User: The target is the NAD(+) ADP-ribosyltransferase of Anaeramoeba flamelloides.

Target sequence: MSFQKSTITNNQETEIEKKKKRVPVSSASTYKSKGQVFERDCEIFSCMLNQTNINSNNNKYYEIQIIEIGNGFILFTHWGRVGSNGYTNEKSYEKEDVCIEEFKKKFFQKTANRWNDRANFKCVQRKYNMLEIDY

Starting minibinder: QEIRERIIRMMIDIYMLMEKLMASDIKDEEARRRIEKQMKPYKRLVEDFKKGNGEELKDILFVLQEIANIFKEELRALEQ

Predicted complex (target, then binder):
């Protein structure tokens, strides 16, 4: 009796957890409750960038997301010193491909890496590095 | 000392960008709200710099640089 209940419950929870393993919308976004991080095929349009240099007391972050809402896409940026609430900018786009182009442009500007090459990310002096976040 | 000069130059650049934006007839309300959103942190950073409070000058410069980039993007969109 209890063994069957535990097994069924565990299987259901695992499937629910898999379906809920989405990159969350940043808590700093005004769209946190209205949208979800945009995903297309194998691409999830979210990254957390960091630039740290102990010698210069430099420790700052730069978060970029595309947030899909019912009638559009939001290019969300969030930056500041690590530990601070930081600053945000949110710009809406009607066309998916336009928003993706702007996301990739911002990623390159901050990292000197192309988005499509991020699996082989290379650290560049004076640029941000991509953090690996496990959800 | 060099960083203080960079901050002053950046504040001037942002001021000039703001003047150009204000001289434009911004009809896109979302764009106007984005610009206005950055004015509050800009003004606070200017005051922090003037007071010489202990905030690290590199942090001030870093935020000002991003505000300037945002304003440049908005101005380019208007001039197209």
């Amino acid at each position: 009796m209890s063994f069957q209940k535990s097994t069924i419950t565990n299987n259901q929870e695992t499937e629910i957890e898999k379906k809920k393993k989405r990159v969350p919308v940043s808590s700093a976004s005004t769209y946190k409750s209205k949208g979800q991080v945009f995903e297309r095929d194998c691409e999830i349009f979210s990254c957390m960038l960091n630039q740290t240099n102990i010698n210069s007391n430099n420790n700052k972050y730069y978060e970029i997301q595309i947030i899909e809402i019912g009638n559009g896409f939001i290019l969300f940026t969030h930056w500041g010193r690590v530990g601070s609430n930081g600053y945000t900018n949110e710009k809406s786009y009607e066309k998916e491909d336009v928003c993706i182009e702007e996301f990739k442009k911002k990623f390159f500007q901050k990292t000197a890496n192309r988005w499509n090459d991020r699996a082989n990310f290379k650290c560049v002096q004076r640029k941000y590095n991509m953090l690996e976040i496990d959800y | 000392q060099e960083i203080r000069e960079r901050i002053i130059r950046m504040m001037i650049d942002i001021y000039m960008l703001m003047e150009k934006l204000m001289a434009s007839d911004i009809k896109d309300e979302e764009a106007r709200r984005r610009i206005e959103k950055q004015m509050k942190p800009y003004k606070r950073l200017v005051e922090d710099f003037k007071k010489g409070n202990g905030e690290e000058l590199k942090d001030i410069l870093f935020v000002l640089q991003e505000i300037a980039n945002i304003f440049k993007e908005e101005l380019r969109a208007l001039e197209q």

Reply: All structures and outcomes here come from computer predictions, with no binding measured.

User: What do Pro41Thr and Asp59Ser do to the binder? Pro41 rests on target Tyr87, and Asp59 forms a salt bridge with target Arg81.

Reply: The pair is predicted to be harmless but no improvement, so the starting design remains the baseline. Thr41 still meets Tyr87, and Ser59 lies against Arg81, suggesting that the salt bridge is dispensable.

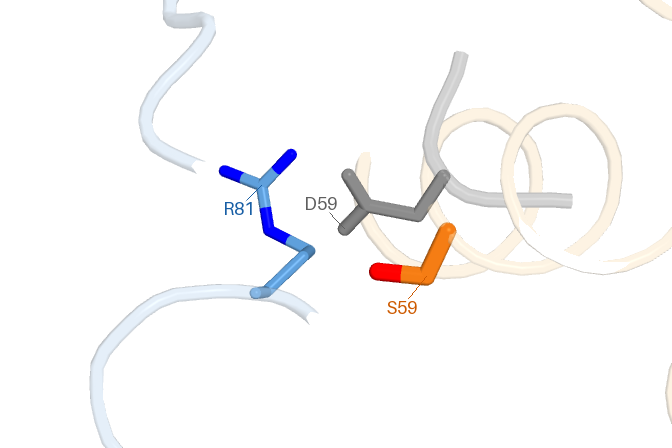
Asp59Ser beside target Arg81, with the old side chain gray, the new one orange and target residues blue. Each close-up shows one of several predicted models, with close polar atoms joined by dashes; the text counts only contacts that most of the models share.

User: What about Arg34Glu with Asp59Thr? Arg34 lies against the like-charged target Lys91, and Asp59 pairs with Arg81.

Reply: This design is predicted to be very harmful, with no reliable placement on the target. The contacts don't explain it, since an acid should suit Lys91.

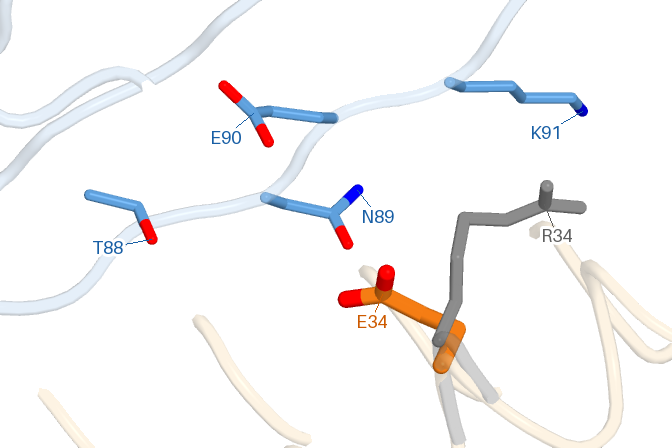
Arg34Glu overlaid on the baseline pose, near target Glu90 and Lys91.

User: And Arg44Glu with Glu66Gln? Arg44 hydrogen-bonds to target Tyr87. Glu66, in the binder's third helix, touches target Trp79, hydrogen-bonds to target Tyr62 and pairs with target Lys110.

Reply: Together they are predicted to be very harmful, leaving the binding position uncertain. Glutamine cannot form the salt bridge to Lys110, though either edit could be responsible.

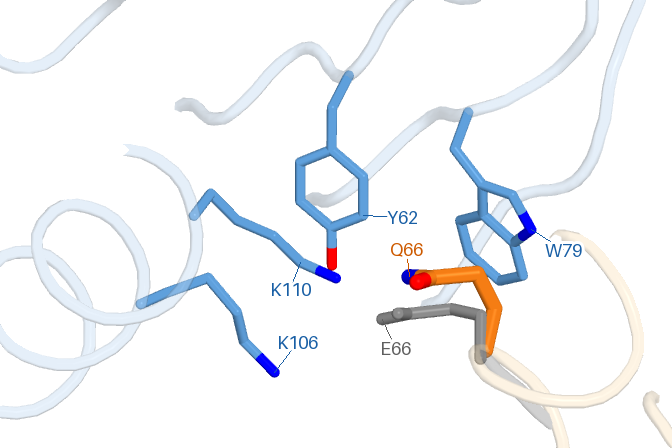
Glu66Gln overlaid on the baseline pose, with target Tyr62, Trp79 and Lys110.

User: Suppose Glu66Asp shortens that acid, alongside Phe62Leu. Binder Phe62 sits against target Lys60, Trp79 and Gly80.

Reply: The combination is predicted to be harmless, and the baseline stays. However, the binder docks differently, with Leu62 touching target Asn89 and Asp66 hydrogen-bonding to it, so this says little about either edit in the original arrangement.

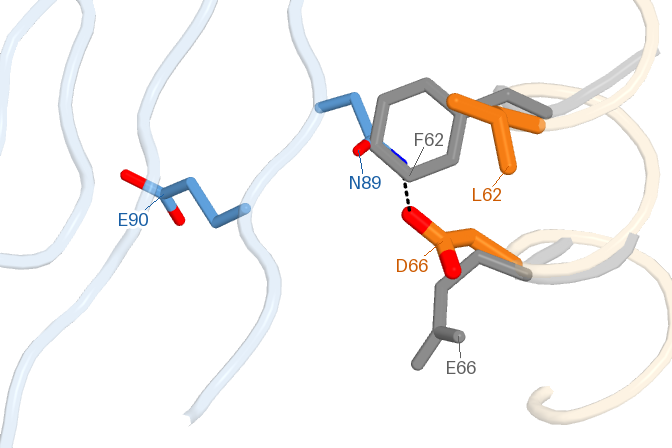
Phe62Leu and Glu66Asp near target Asn89 and Glu90, with the old binder overlaid on the new pose.

User: How about Phe62Tyr and Ile70Gln? Both old residues contact target Trp79, and Ile70 also meets Asn89.

Reply: These edits are predicted to be very harmful, and no dependable complex emerges. A polar glutamine may cover the tryptophan ring poorly, or the added hydroxyl may not fit.

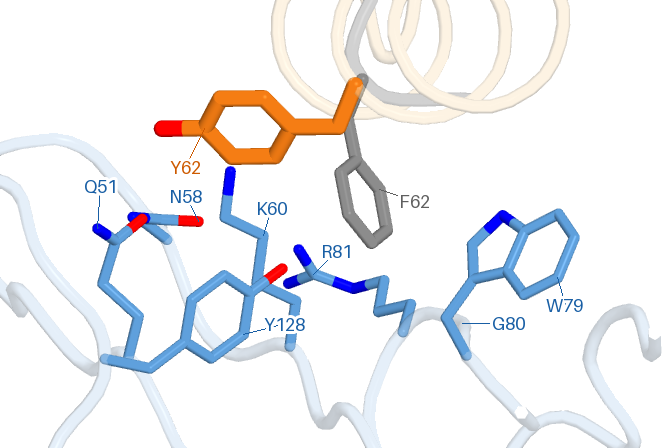
Phe62Tyr overlaid on the baseline pose, near target Lys60, Trp79 and Gly80.

User: What does Ala77Asp do? Ala77, late in the third helix, has no consistent target contact.

Reply: It is predicted to be helpful, and this design becomes the baseline. Asp77 forms a salt bridge with target Lys91, the likely source of the gain. Binder Lys37 also adds a hydrogen bond to the backbone of target Thr88.

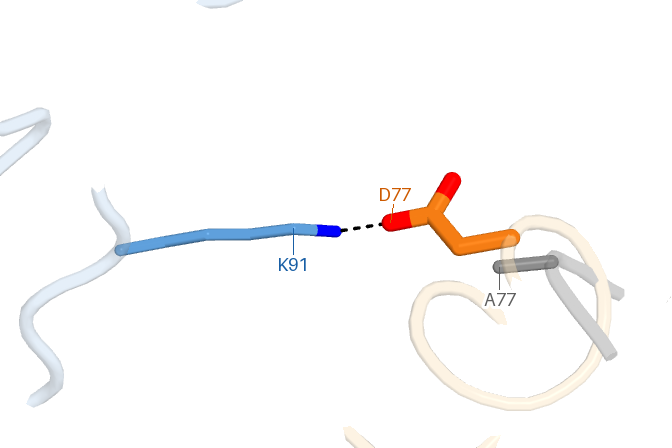
Ala77Asp beside target Lys91.

User: What if Phe62Ser comes with Glu66Phe? Both old side chains lie on target Trp79, and Glu66 also engages target Tyr62 and Lys110.

Reply: That is predicted to be very harmful, with no trustworthy docking. Phenylalanine can supply neither the hydrogen bond nor the salt bridge of Glu66, but serine's share is unknown from this pair.

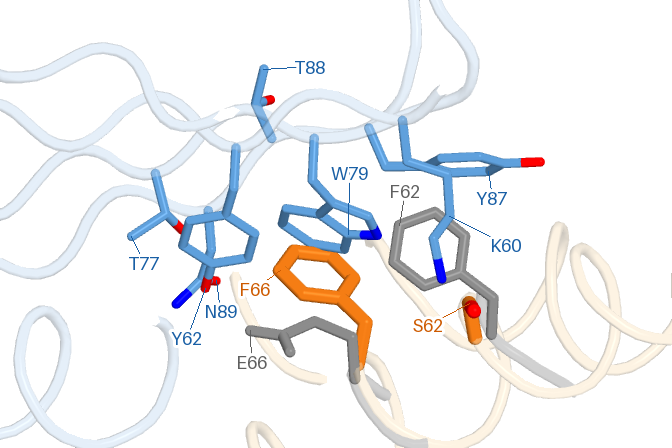
Phe62Ser and Glu66Phe overlaid on the baseline pose, with target Lys60, Tyr62 and Trp79.

User: In the second helix, Lys37 hydrogen-bonds to target Thr88 and its backbone, while Pro41 touches Tyr87. What of Lys37Glu with Pro41Met?

Reply: The pair is predicted to be very harmful. Met41 keeps the Tyr87 contact, but Glu37 disengages, and binder Gln38 loses its own bond to the Thr88 backbone. Glutamate cannot donate hydrogen bonds as lysine does, which may loosen the hold on this strand.

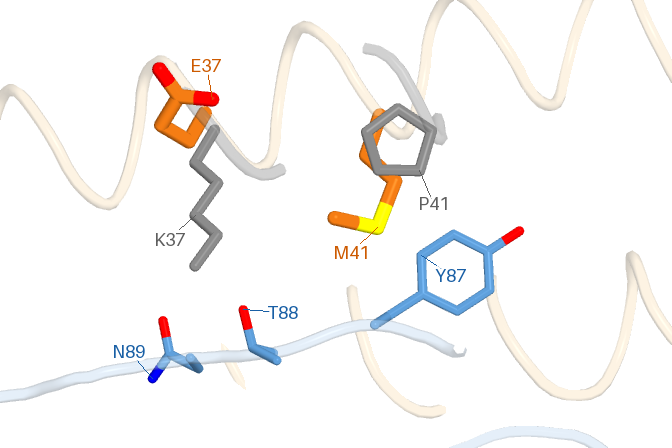
Lys37Glu and Pro41Met beside target Tyr87, Thr88 and Asn89.

User: And Val63Phe with Glu74Gln? Val63 rests on target Tyr87, while Glu74 only grazes Lys91.

Reply: This design is predicted to be very harmful. Gln74 makes no lasting contact. Phe63 spreads across target Lys60, Trp79, Gly80 and Tyr87, while binder Phe62 loses Trp79 and Gly80. The larger ring may displace its neighbor, so added contacts need not mean a better fit.

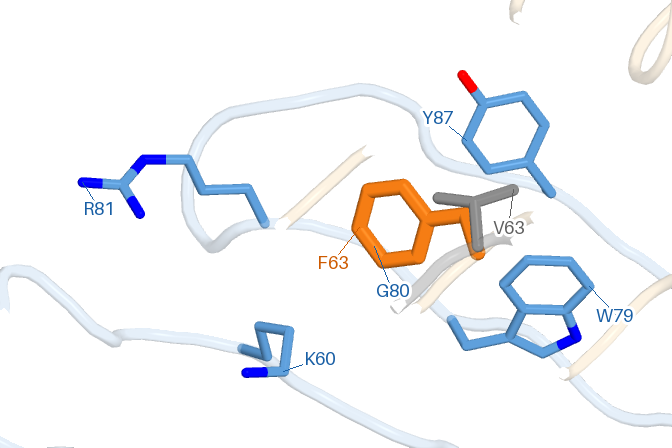
Val63Phe among target Lys60, Trp79, Gly80 and Tyr87.

User: What happens with Glu30Gln and Glu66Gly? Glu30 hydrogen-bonds to target Ser92, and Glu66 reaches target Tyr62, Trp79 and Lys110.

Reply: Together they are predicted to be very harmful, and the binder finds no clear position. Glycine removes the side chain behind those three contacts and tends to destabilize helices, making it the likelier cause.

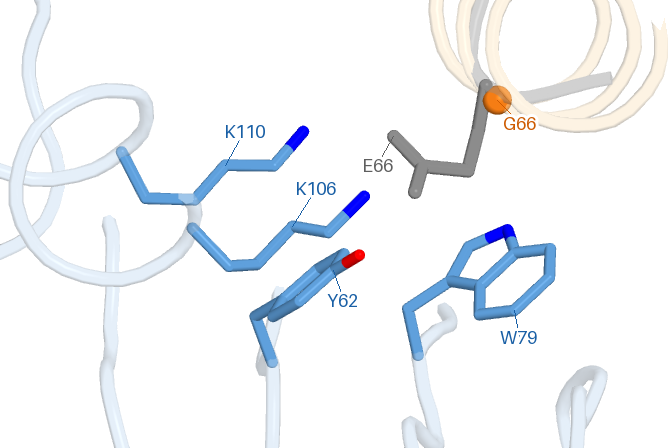
Glu66Gly overlaid on the baseline pose, with target Tyr62, Trp79 and Lys110.

User: What about Glu30Asp alone, shortening the residue bonded to target Ser92?

Reply: It is predicted to be harmless and leaves the baseline in place. Asp30 only brushes Ser92, so that hydrogen bond appears to matter little.

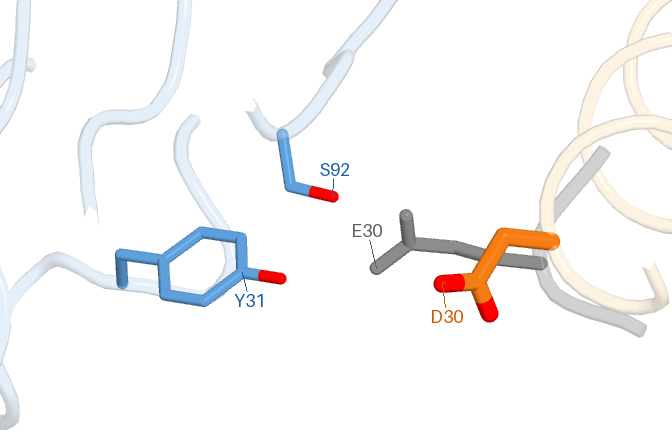
Glu30Asp near target Tyr31 and Ser92.

User: And Arg44Phe, replacing the arginine that hydrogen-bonds to target Tyr87?

Reply: This too is predicted to be harmless, without being carried forward. Phe44 has no stable contact, so the bond seems optional. That casts more suspicion on Glu66Gln in the earlier pair, although an acid at 44 could have its own cost.

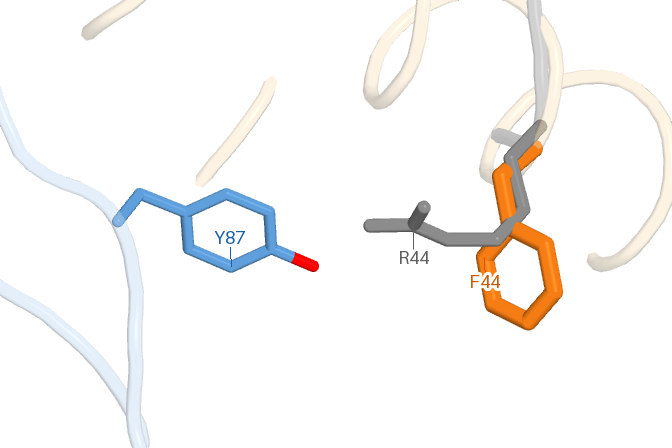
Arg44Phe near target Tyr87.

User: What if Glu30Gln is paired with Glu66Asn? Again the old contacts are target Ser92 for Glu30, and Tyr62, Trp79 and Lys110 for Glu66.

Reply: The edits are predicted to be very harmful, yielding no convincing complex. Asparagine at 66 is shorter and uncharged, probably a poor partner for Lys110, though Glu30Gln is never seen alone.

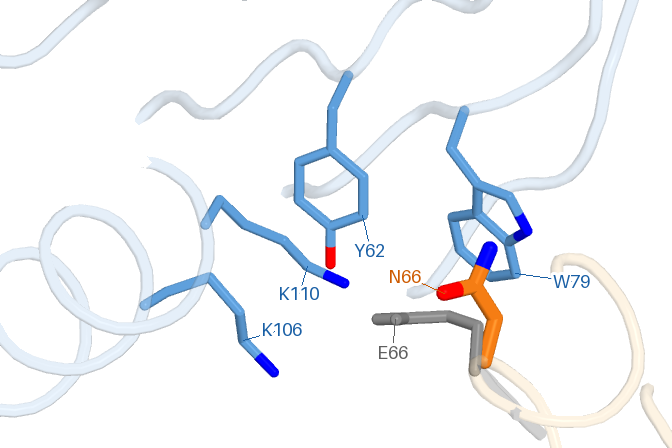
Glu66Asn overlaid on the baseline pose, with target Tyr62, Trp79 and Lys110.

User: How do Asn69Glu and Lys72Glu fare? Asn69 skims target Gln109, and Lys72 has no regular partner.

Reply: They are predicted to be helpful, and both enter the baseline. Glu69 hydrogen-bonds to Gln109 and forms a salt bridge with target Lys110. Glu72 stays unpaired, but its charge may suit the target helix bearing Lys106 and Lys110. Their separate contributions are unknown.

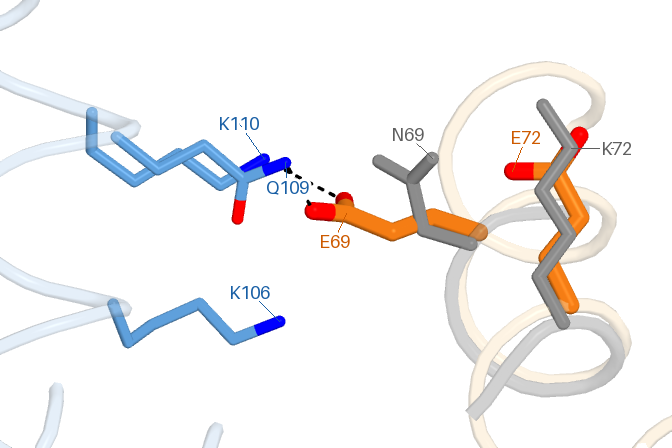
Asn69Glu and Lys72Glu near target Lys106, Gln109 and Lys110.

User: What about Pro41Asn with Phe62Ser? Pro41 touches target Tyr87, and Phe62 covers target Lys60, Trp79 and Gly80.

Reply: This pair is predicted to be helpful and gives a new baseline. Asn41 keeps the Tyr87 contact, and Ser62 hydrogen-bonds to Lys60. Binder Lys58 and Asp59 settle against target Ser56 and Arg81, respectively, while Glu69 loses its bond to Gln109. A smaller residue at 62 may allow a closer approach, and removing proline may steady the second helix. Serine's acceptance here also points to Glu66Phe as the earlier problem.

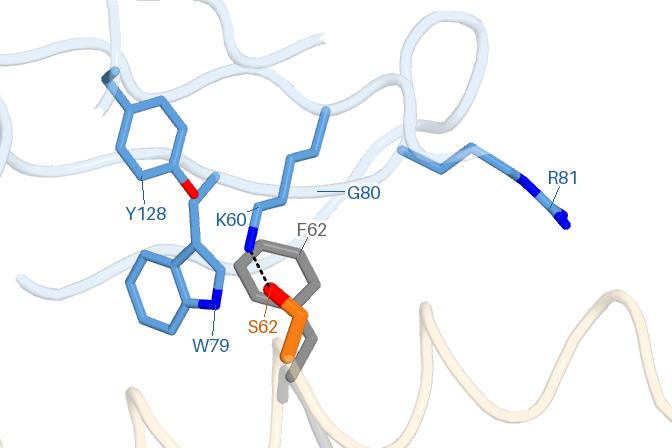
Phe62Ser near target Lys60, Trp79, Gly80 and Arg81.

User: Does Glu55Ser matter? Glu55 has no persistent target contact.

Reply: It is predicted to be harmless, and the baseline is unchanged. Ser55 also finds no partner, which probably explains the lack of effect.

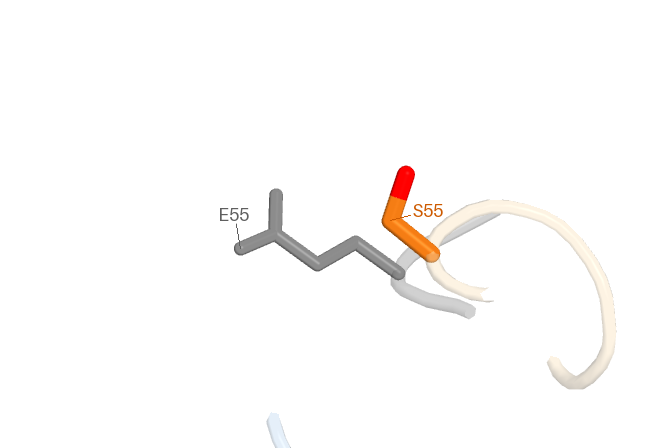
Glu55Ser, with no target residue close enough to draw.

User: And Lys37Tyr with Glu73Gln? Lys37 bonds to target Thr88 and its backbone, while Glu73 now only grazes Lys106.

Reply: The combination is predicted to be harmful. Tyr37 keeps one bond to Thr88 but loses the backbone one, and Gln73 drifts out of contact. Either the reduced hold on the strand or the lost charge near Lys106 could account for it.

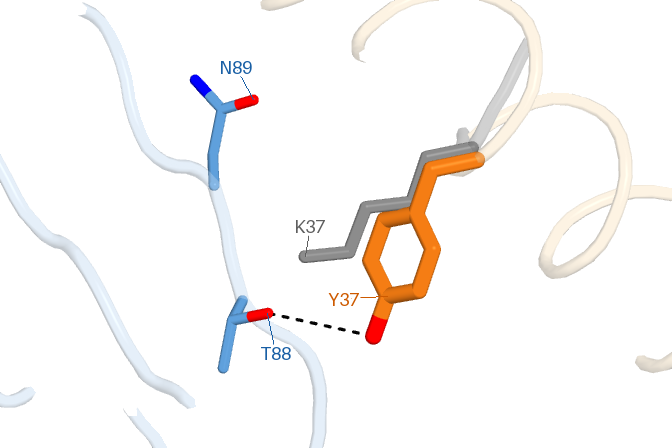
Lys37Tyr beside target Thr88 and Asn89.

User: What do Val63Asp and Glu66Asp do? Val63 lies on target Tyr87, and Glu66 contacts target Tyr62, Trp79 and Lys110.

Reply: They are predicted to be very harmful. Asp63 keeps Tyr87, pairs with target Lys60 and hydrogen-bonds to Trp79. Asp66 retains Trp79 and Lys110 but loses Tyr62. Placing a charge among aromatic rings may cost more than its new bonds repay, and the shorter acid at 66 may lack reach.

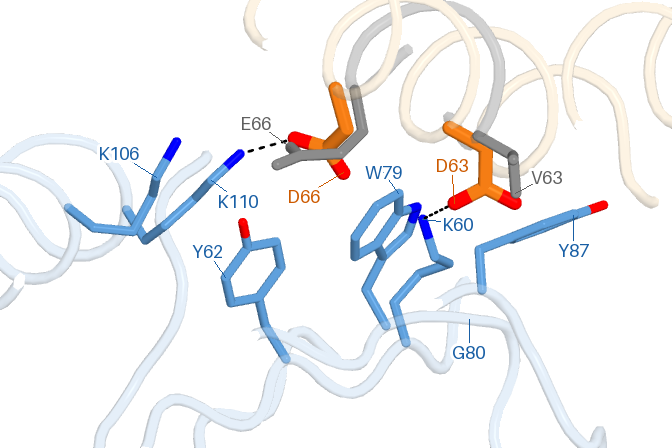
Val63Asp and Glu66Asp among target Lys60, Tyr62, Trp79, Tyr87 and Lys110.

User: Which design comes out best overall?

Reply: The one carrying Pro41Asn, Phe62Ser, Asn69Glu, Lys72Glu and Ala77Asp. It is predicted to be far better than the start, with a confidently modelled interface.

Final sequence: QEIRERIIRMMIDIYMLMEKLMASDIKDEEARRRIEKQMKNYKRLVEDFKKGNGEELKDILSVLQEIAEIFEEELRDLEQ

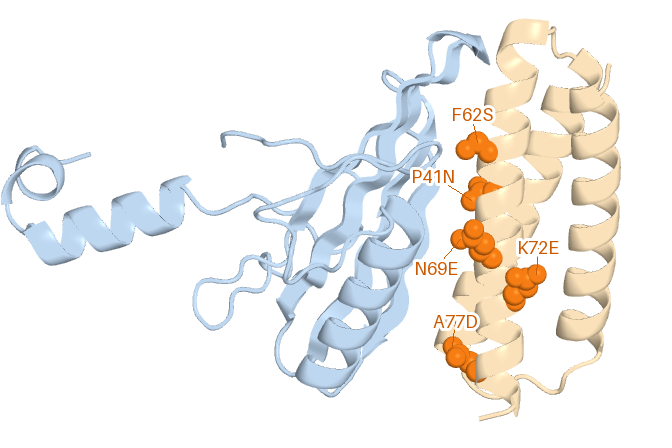
The final complex, with the target pale blue, the binder pale orange and changed side chains as orange spheres.

User: What does this target want from a binder?

Reply: The predictions favor acids on the third helix facing target lysines: Asp77 for Lys91, and Glu66 and Glu69 for Lys110. Glu66, which also meets target Tyr62 and Trp79, looks central. Every design replacing it fares far worse or docks differently, though each includes another edit.

They also favor modest hydrophobic side chains, Val63 on target Tyr87 and Ile70 on Trp79, with Lys37 and Gln38 hydrogen-bonding to target Thr88. A small polar Ser62 suits target Lys60, at least alongside Asn41. Binder positions 30, 44 and 55 tolerate some change.

The predictions argue against bulk or charge at 63, removing the charge at 66 and giving up the lysine at 37, although all three warnings rest on paired edits.